Substitutions in a nanobody against Cytokine-like protein 1

The target is Cytokine-like protein 1 from Ostariophysi: MLRNTLCFLTLVPLVWGQPYPIPPTCYTKVLTMGKEISQRVVEMKTSHDTRSCTHHMPYLNIDVHNACVMHTMNSYMSMLDGLRQRRCGYSRRVQALRGMIRQLYIIMSQRCHGELVFTVDNCAALERRPMGG

The starting nanobody, numbered sequentially like the target, is: QVQLVESGGGLVQAGGSLRLSCAASGFTSNILAMRWYRQAPGKEREWVAAIVVGNGITYYADSVKGRFTISRDNAKNTVYLQMNSLKPEDTAVYYCNVIQLLSRYSAAEYWGQGTQVTVSA

Folding the sequences together gives this model.
Amino acid sequence: MLRNTLCFLTLVPLVWGQPYPIPPTCYTKVLTMGKEISQRVVEMKTSHDTRSCTHHMPYLNIDVHNACVMHTMNSYMSMLDGLRQRRCGYSRRVQALRGMIRQLYIIMSQRCHGELVFTVDNCAALERRPMGG
Amino acid sequence: QVQLVESGGGLVQAGGSLRLSCAASGFTSNILAMRWYRQAPGKEREWVAAIVVGNGITYYADSVKGRFTISRDNAKNTVYLQMNSLKPEDTAVYYCNVIQLLSRYSAAEYWGQGTQVTVSA
């Protein structure tokens, strides 16, 4: 009895003595997803299995603080959908990237509830055309 | 070593005003935005207002727009929430929040311990 009481008392007050947990805001998740999407676009444009269909597409520079990012994500998904008319359009890499962009769009539009702040509105900054040579 | 200290809460009659303060110290790099949240008993925490540090743009939840004003004292690294025309439904614990950019794709969030605002009918 005394041994069990001491163990529970020391553990229980330590756990419940902390403030109520405050859920993280949207920021960590959307920043992480933006980084991964930007990296996967580079992989799509350079990988042997997809580069022939996609090398002409702009690089996507996700910046969640840019108010144009929502429009840019929609536009890029439409470009990826257009690849269904080509051999590599059914690639798992292309379909996975399209899915990630859609998921970020949903999170930012429906689950952030004003927690995101925009510091810039510049659509050109979000897509960089491949440099010619 | 990072600290956020809220103050200015209290009991006020409906229609009255309060000014909340949040003093931020110990930050060594870019603060992106300073924000206020609130949580009423039995309800989820909700965002109230935000100010972007670099350009001063402010944002407000619809429920407080026109009544609350967020502002910042750059010299003291302090954010304020001026609350006018208070209603009983504004009763909540108010929390200060800071978003600090660590890189383009990484940020840290900091929270104060909160200050109670009670608006009586």
């Amino acid at each position: 009895m005394l041994r069990n009481t001491l163990c529970f008392l020391t553990l229980v007050p330590l756990v419940w003595g902390q403030p109520y947990p405050i859920p993280p805001t949207c920021y960590t998740k959307v920043l992480t997803m933006g980084k991964e999407i930007s990296q996967r676009v580079v992989e799509m444009k350079t990988s042997h299995d997809t580069r022939s269909c996609t090398h002409h597409m702009p690089y996507l520079n996700i910046d969640v603080h840019n108010a144009c990012v929502m429009h840019t994500m929609n536009s890029y998904m439409s470009m990826l959908d257009g690849l269904r008319q080509r051999r590599c359009g059914y690639s798992r890499r292309v379909q996975a990237l399209r899915g990630m962009i859609r998921q970020l769009y949903i999170i930012m539009s429906q689950r952030c509830h004003g927690e995101l702040v925009f510091t810039v509105d510049n659509c050109a900054a979000l897509e960089r055309r491949p440099m010619g040579g | 070593q990072v600290q956020l200290v809220e103050s200015g809460g209290g009991l006020v009659q409906a229609g009255g005003s309060l000014r909340l303060s949040c003093a931020a110290s110990g930050f060594t790099s870019n603060i992106l935005a300073m924000r206020w949240y609130r949580q009423a008993p039995g309800k989820e925490r909700e965002w109230v207002a935000a100010i972007v540090v670099g350009n001063g743009i402010t944002y407000y939840a619809d429920s407080v727009k026109g009544r609350f004003t967020i502002s910042r004292d750059n010299a003291k690294n302090t954010v304020y929430l001026q609350m006018n025309s208070l209603k009983p439904e504004d009763t909540a614990v108010y929390y200060c929040n800071v978003i600090q950019l660590l890189s383009r794709y990484s940020a840290a969030e900091y929270w104060g311990q909160g200050t109670q605002v009670t608006v009586s009918a």

All structures here are modeled, so every effect on binding is a prediction rather than a measurement.

The first step makes two substitutions in the binder's CDR2, V52I and I57G. V52 rests against the target's V117, while I57 has no steady contact. With this pair, the binder ends up with far worse predicted binding. No reliable pose emerges, so the cause is uncertain: isoleucine may crowd V117, or glycine may loosen the loop.

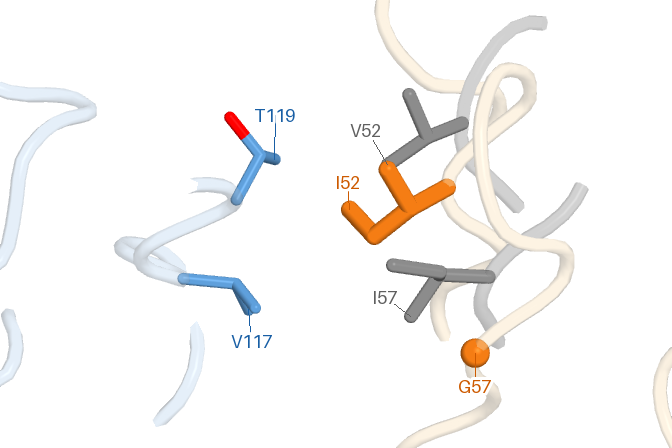
V52I and I57G near target V117 and T119, with old side chains in gray, new ones in orange and target residues in blue. Dashes in these pictures mark polar contacts in a single prediction; a bond that most other predictions lack is treated as absent in the text.

The next step pairs L101S with A107M in CDR3, where L101 grazes the target's H65 and A107 grazes its L31. Relative to the current lead, still the starting design, these make the predicted interaction much weaker. The variant cannot be placed with confidence, and such light original contacts do little to explain the loss.

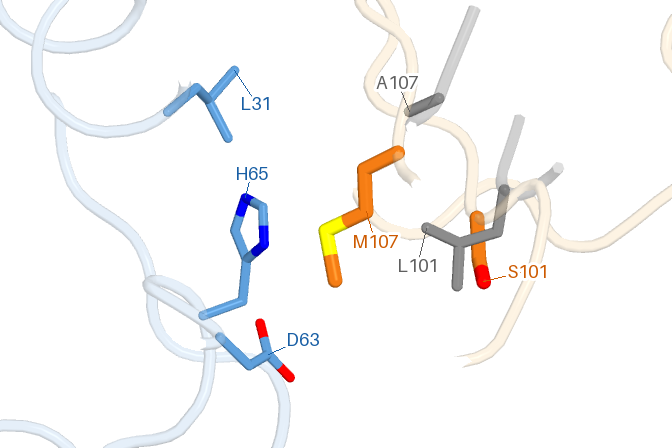
A107M and L101S near target L31, D63 and H65.

L101S is then combined with E109Y. Binder E109, also in CDR3, lies against the target's T25 and hydrogen-bonds to it. If both are applied, predicted binding falls sharply. Again there is no dependable pose. Tyrosine removes a carboxylate well suited to a threonine hydroxyl, but L101S, common to this step and the previous one, could also be responsible.

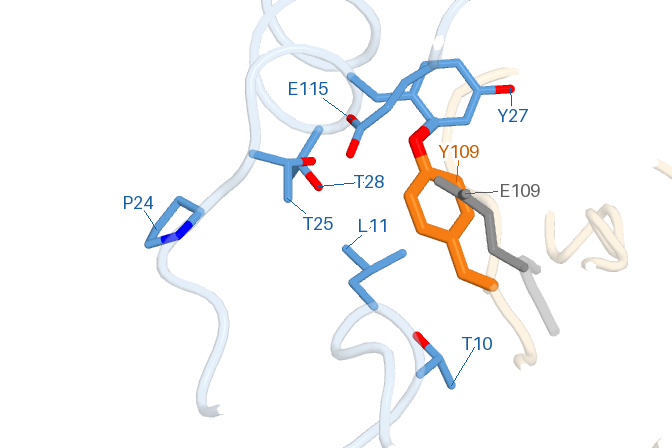
E109Y amid target residues including P24, T25, Y27 and T28.

Next come R35K in CDR1 and S106N in CDR3. Binder R35 hydrogen-bonds to the backbone of target E115, and S106 brushes target L31. As for these substitutions, the binder is expected to bind about as well as before, and neither is kept. K35 preserves the backbone bond, plausibly because lysine is also a long, positive donor, and N106 stays peripheral. Hydrogen bonds from binder Y37 to E115 and from binder R104 to target N61 disappear at little apparent cost.

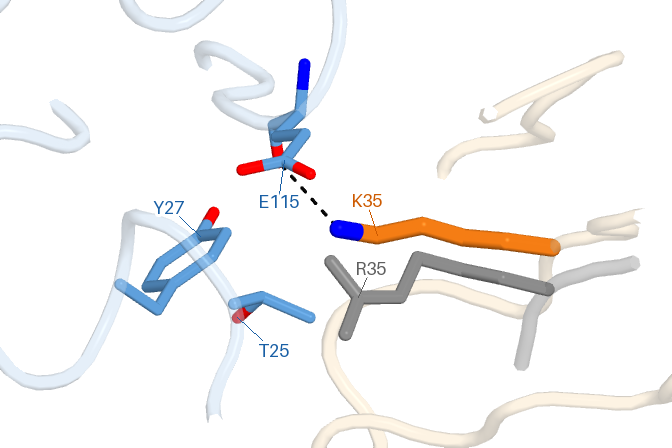
R35K near target T25, Y27 and E115.

The following step tries L32D with S106G. L32, in CDR1, sits against the target's Y27 and H65, while S106 has only its light touch on L31. Compared with the current lead, the pair makes the modeled interaction weaker. No trustworthy pose results. A charge probably fits poorly where leucine covered an aromatic ring, though glycine could also unsettle CDR3.

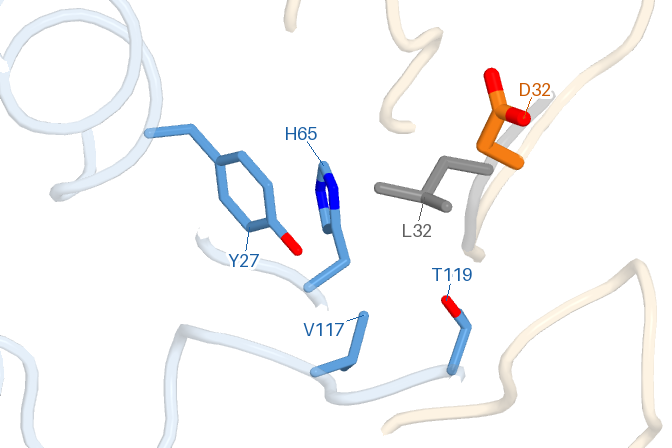
L32D, laid onto the earlier design's pose, near target Y27, H65, V117 and T119.

L32F then changes the same neighbor of Y27 and H65, together with Y59F in CDR2, where tyrosine leans on target V117. If these are applied, predicted binding stays roughly flat, and the current lead stands. Both phenylalanines retain the old contacts, and binder R35 gains a salt bridge to target E115. This suggests that position 32 accepts different nonpolar shapes and that the hydroxyl of Y59 matters little.

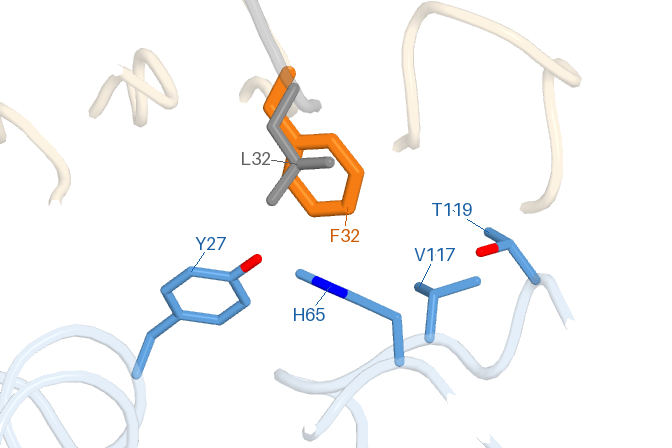
L32F near target Y27, H65, V117 and T119.

Another step, R104Y with E109H, replaces two CDR3 residues that hydrogen-bond to the target, R104 to N61 and E109 to T25. The binder ends up much worse off in predicted binding. Its pose is unresolved. Since the N61 bond vanished harmlessly earlier, suspicion leans toward losing E109, although the new tyrosine may bring its own problems.

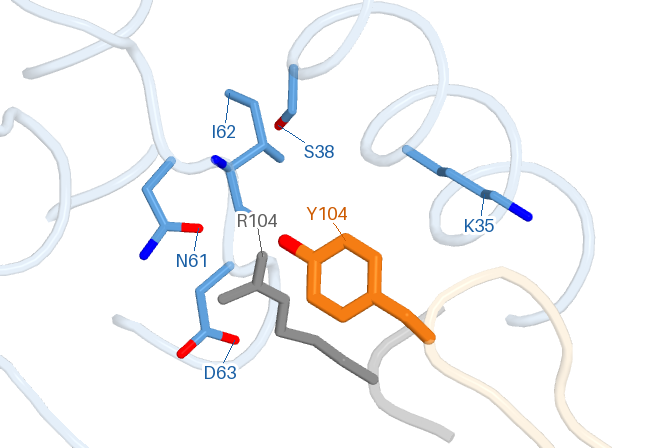
R104Y, laid onto the earlier design's pose, near target K35, S38, N61, I62 and D63.

Y59N and E109K alter the binder's contacts with target V117 and T25, respectively. Relative to the current lead, they make the computed interaction far weaker. The model finds no convincing pose. Asparagine offers less surface to V117, and lysine reverses the charge at 109 and cannot accept hydrogen bonds; either could hurt.

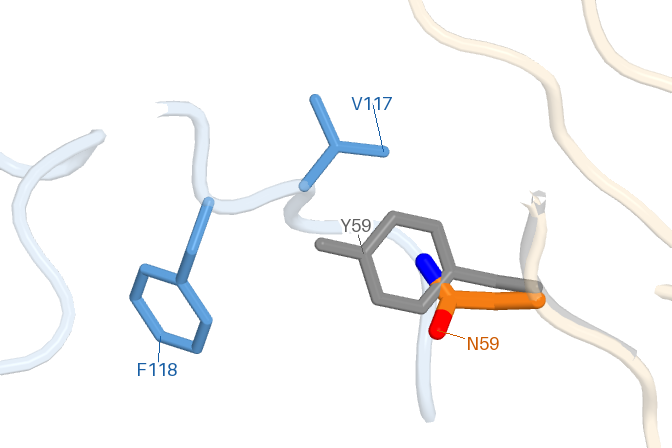
Y59N, laid onto the earlier design's pose, near target V117 and F118.

The next step introduces Y59R and Y105R. Y59 lies on target V117, while Y105, in CDR3, covers G34 and K35 of a target helix and hydrogen-bonds to its S38. If both are applied, predicted binding rises greatly, and this variant becomes the current lead. R59 now meets target G114, and R105 lies along target K35 and N61. Binder A33 gains contact with V117, while L32 leaves H65 and R104 loses its N61 bond. Arginine at 59 may suit the region around acidic E115, but no salt bridge from it appears, and the contacts do not explain so large a gain.

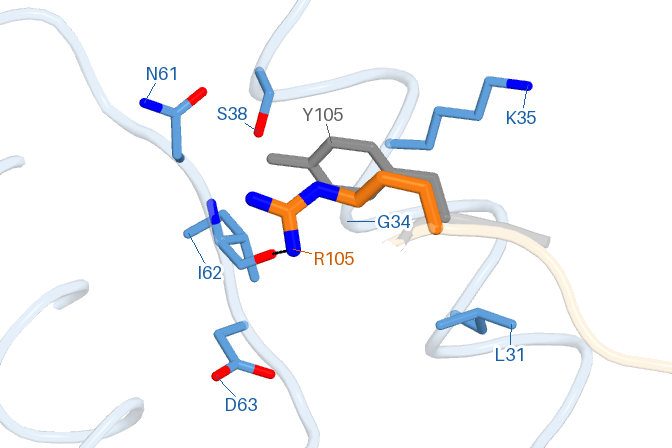
Y105R near target L31, G34, K35, S38, N61, I62 and D63.

On this background, I99V is paired with E109L. I99, in CDR3, presses on target Y27, and E109 now hydrogen-bonds to target T28 and to T25, including its backbone. As for this pair, the binder ends up binding far worse in the prediction. No pose is dependable. Leucine cannot make those bonds, and valine offers less cover for Y27. Every replacement of E109 so far accompanies a large loss, though always alongside another substitution.

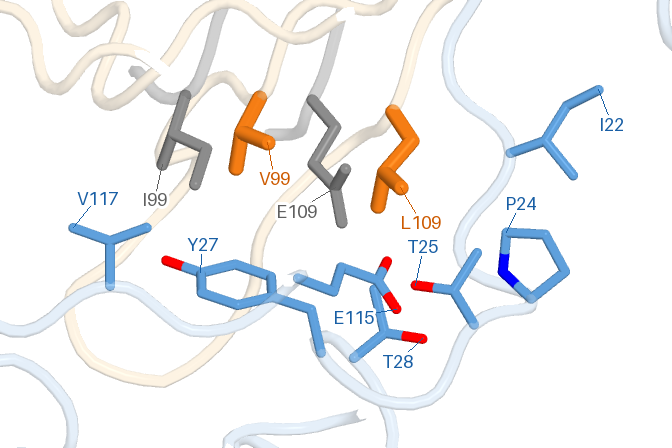
E109L and I99V amid target residues including T25, Y27 and T28.

I99L and R105Y come next, changing the binder residue on target Y27 and the one along target K35 and N61. Against the current lead, they make the predicted interaction much weaker. L99 still reaches Y27, but Y105 contacts only K35, without its former bond to S38. Leucine's different branching might shift CDR3, or arginine might simply be preferable at 105; this step cannot separate the two.

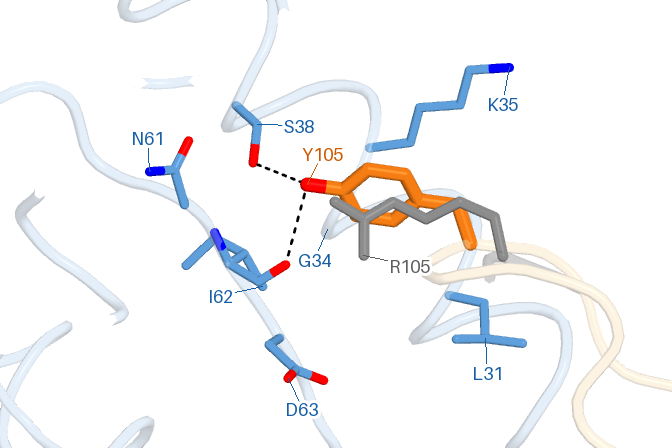
R105Y near target L31, G34, K35, S38, N61, I62 and D63.

R105Y is then tried with S106L, replacing the arginine beside target K35 and N61 and the serine that skims target L31. If this pair is applied, predicted binding goes up, and the variant becomes the current lead. Y105 now covers target G34, K35 and I62 and hydrogen-bonds to S38 and the I62 backbone, while binder L101 settles against target H65. L106 itself hardly reaches L31, so it may act by shaping the loop. Tyrosine can evidently fit at 105, which points to I99L, or the absence of L106, as the previous step's problem.

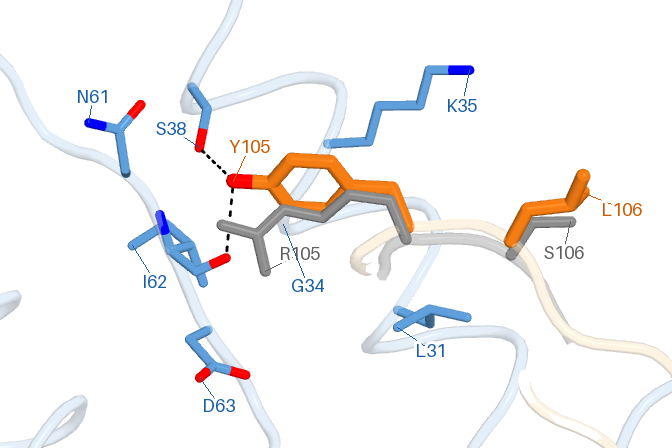
R105Y and S106L near target L31, G34, K35, S38, N61, I62 and D63.

The following step makes R59K and R104T. In the current lead, R59 only grazes target G114 and F118, and R104 lightly touches target L31, N61, I62 and H65. With these substitutions, the binder ends up with far poorer predicted binding. K59 hydrogen-bonds to the backbone of target L116, and T104 meets target D63, so the contacts give no clear explanation. One or both arginines may contribute more than their light contacts suggest.

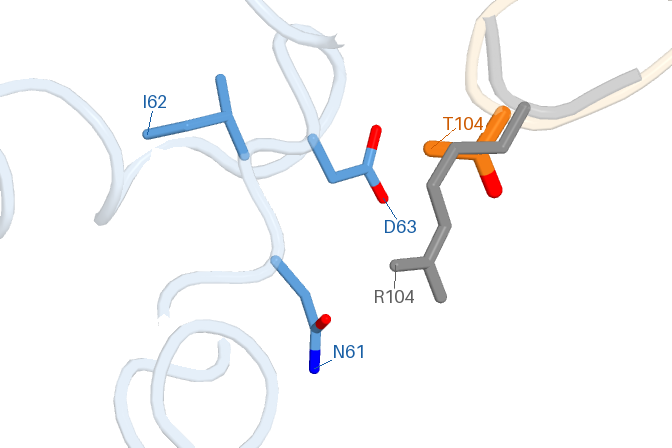
R104T near target N61, I62 and D63.

R59Y is then paired with Y105M. R59 sits at the edge of target G114 and F118, while Y105 engages target G34, K35, S38 and I62. Relative to the current lead, the pair makes the modeled interaction far weaker. Y59 just brushes F118, and M105 retains only K35. Methionine lacks both the flat ring and the hydroxyl, a likely cost, though losing R59 may matter too.

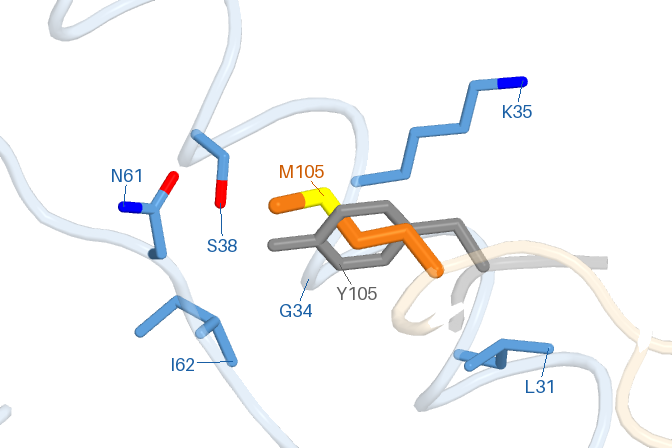
Y105M near target L31, G34, K35, S38, N61 and I62.

V52F and R59S change two CDR2 residues, the valine on target V117 and the arginine near target G114 and F118. If they are applied, predicted binding drops steeply. F52 contacts V117 and target T119, and S59 hydrogen-bonds to the G114 backbone, but the pose shifts. Binder L32 and A33 lose V117, and binder R35 loses the E115 backbone. The bulky ring may displace its neighbors, although R59 is again missing as well.

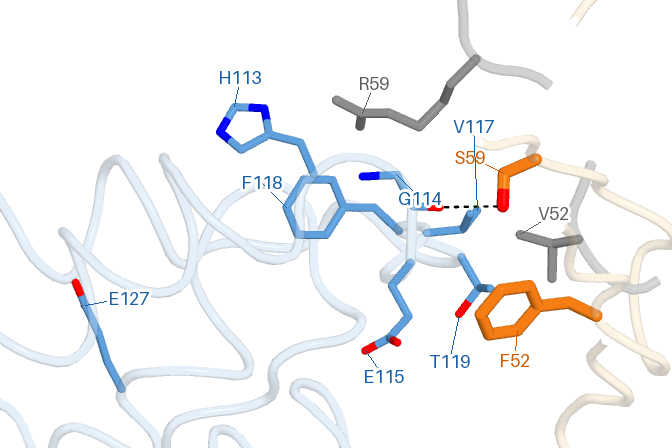
V52F and R59S amid target residues including G114, E115, V117, F118 and T119.

The best design overall comes from the R105Y and S106L step. With tyrosine restored at 105, it differs from the start only by Y59R and S106L. It is predicted to bind far better than the start, with moderate confidence in the modeled interface.

Its sequence is: QVQLVESGGGLVQAGGSLRLSCAASGFTSNILAMRWYRQAPGKEREWVAAIVVGNGITRYADSVKGRFTISRDNAKNTVYLQMNSLKPEDTAVYYCNVIQLLSRYLAAEYWGQGTQVTVSA

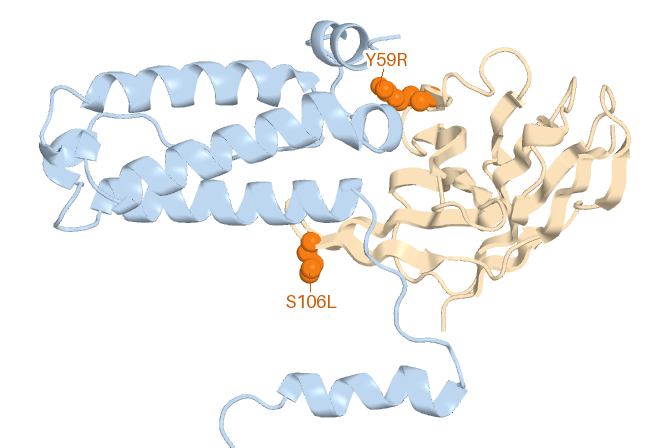
The final complex, with the target in pale blue, the binder in pale orange and side chains that differ from the start as orange spheres.

For this target, the predictions favor nonpolar cover for Y27 and V117, supplied by binder L32, A33, V52, I99 and A107, with L101 against target H65. They favor glutamate at 109 to bond with target T25 and T28, and tyrosine at 105 to lie across target G34 and K35 and reach S38 and I62, though arginine there also appears in a much improved design. Binder R35, Y37 and W47 hold the region around target E115, and W111 covers target I22 and T25. Arginine at 59 and leucine at 106 are favored despite little direct contact.

Because every substitution is tested in a pair, individual blame remains tentative. Still, the predictions argue against replacing E109, I99, R59 or R104, enlarging V52, putting a negative charge at 32, or using serine at 101 or methionine at 105.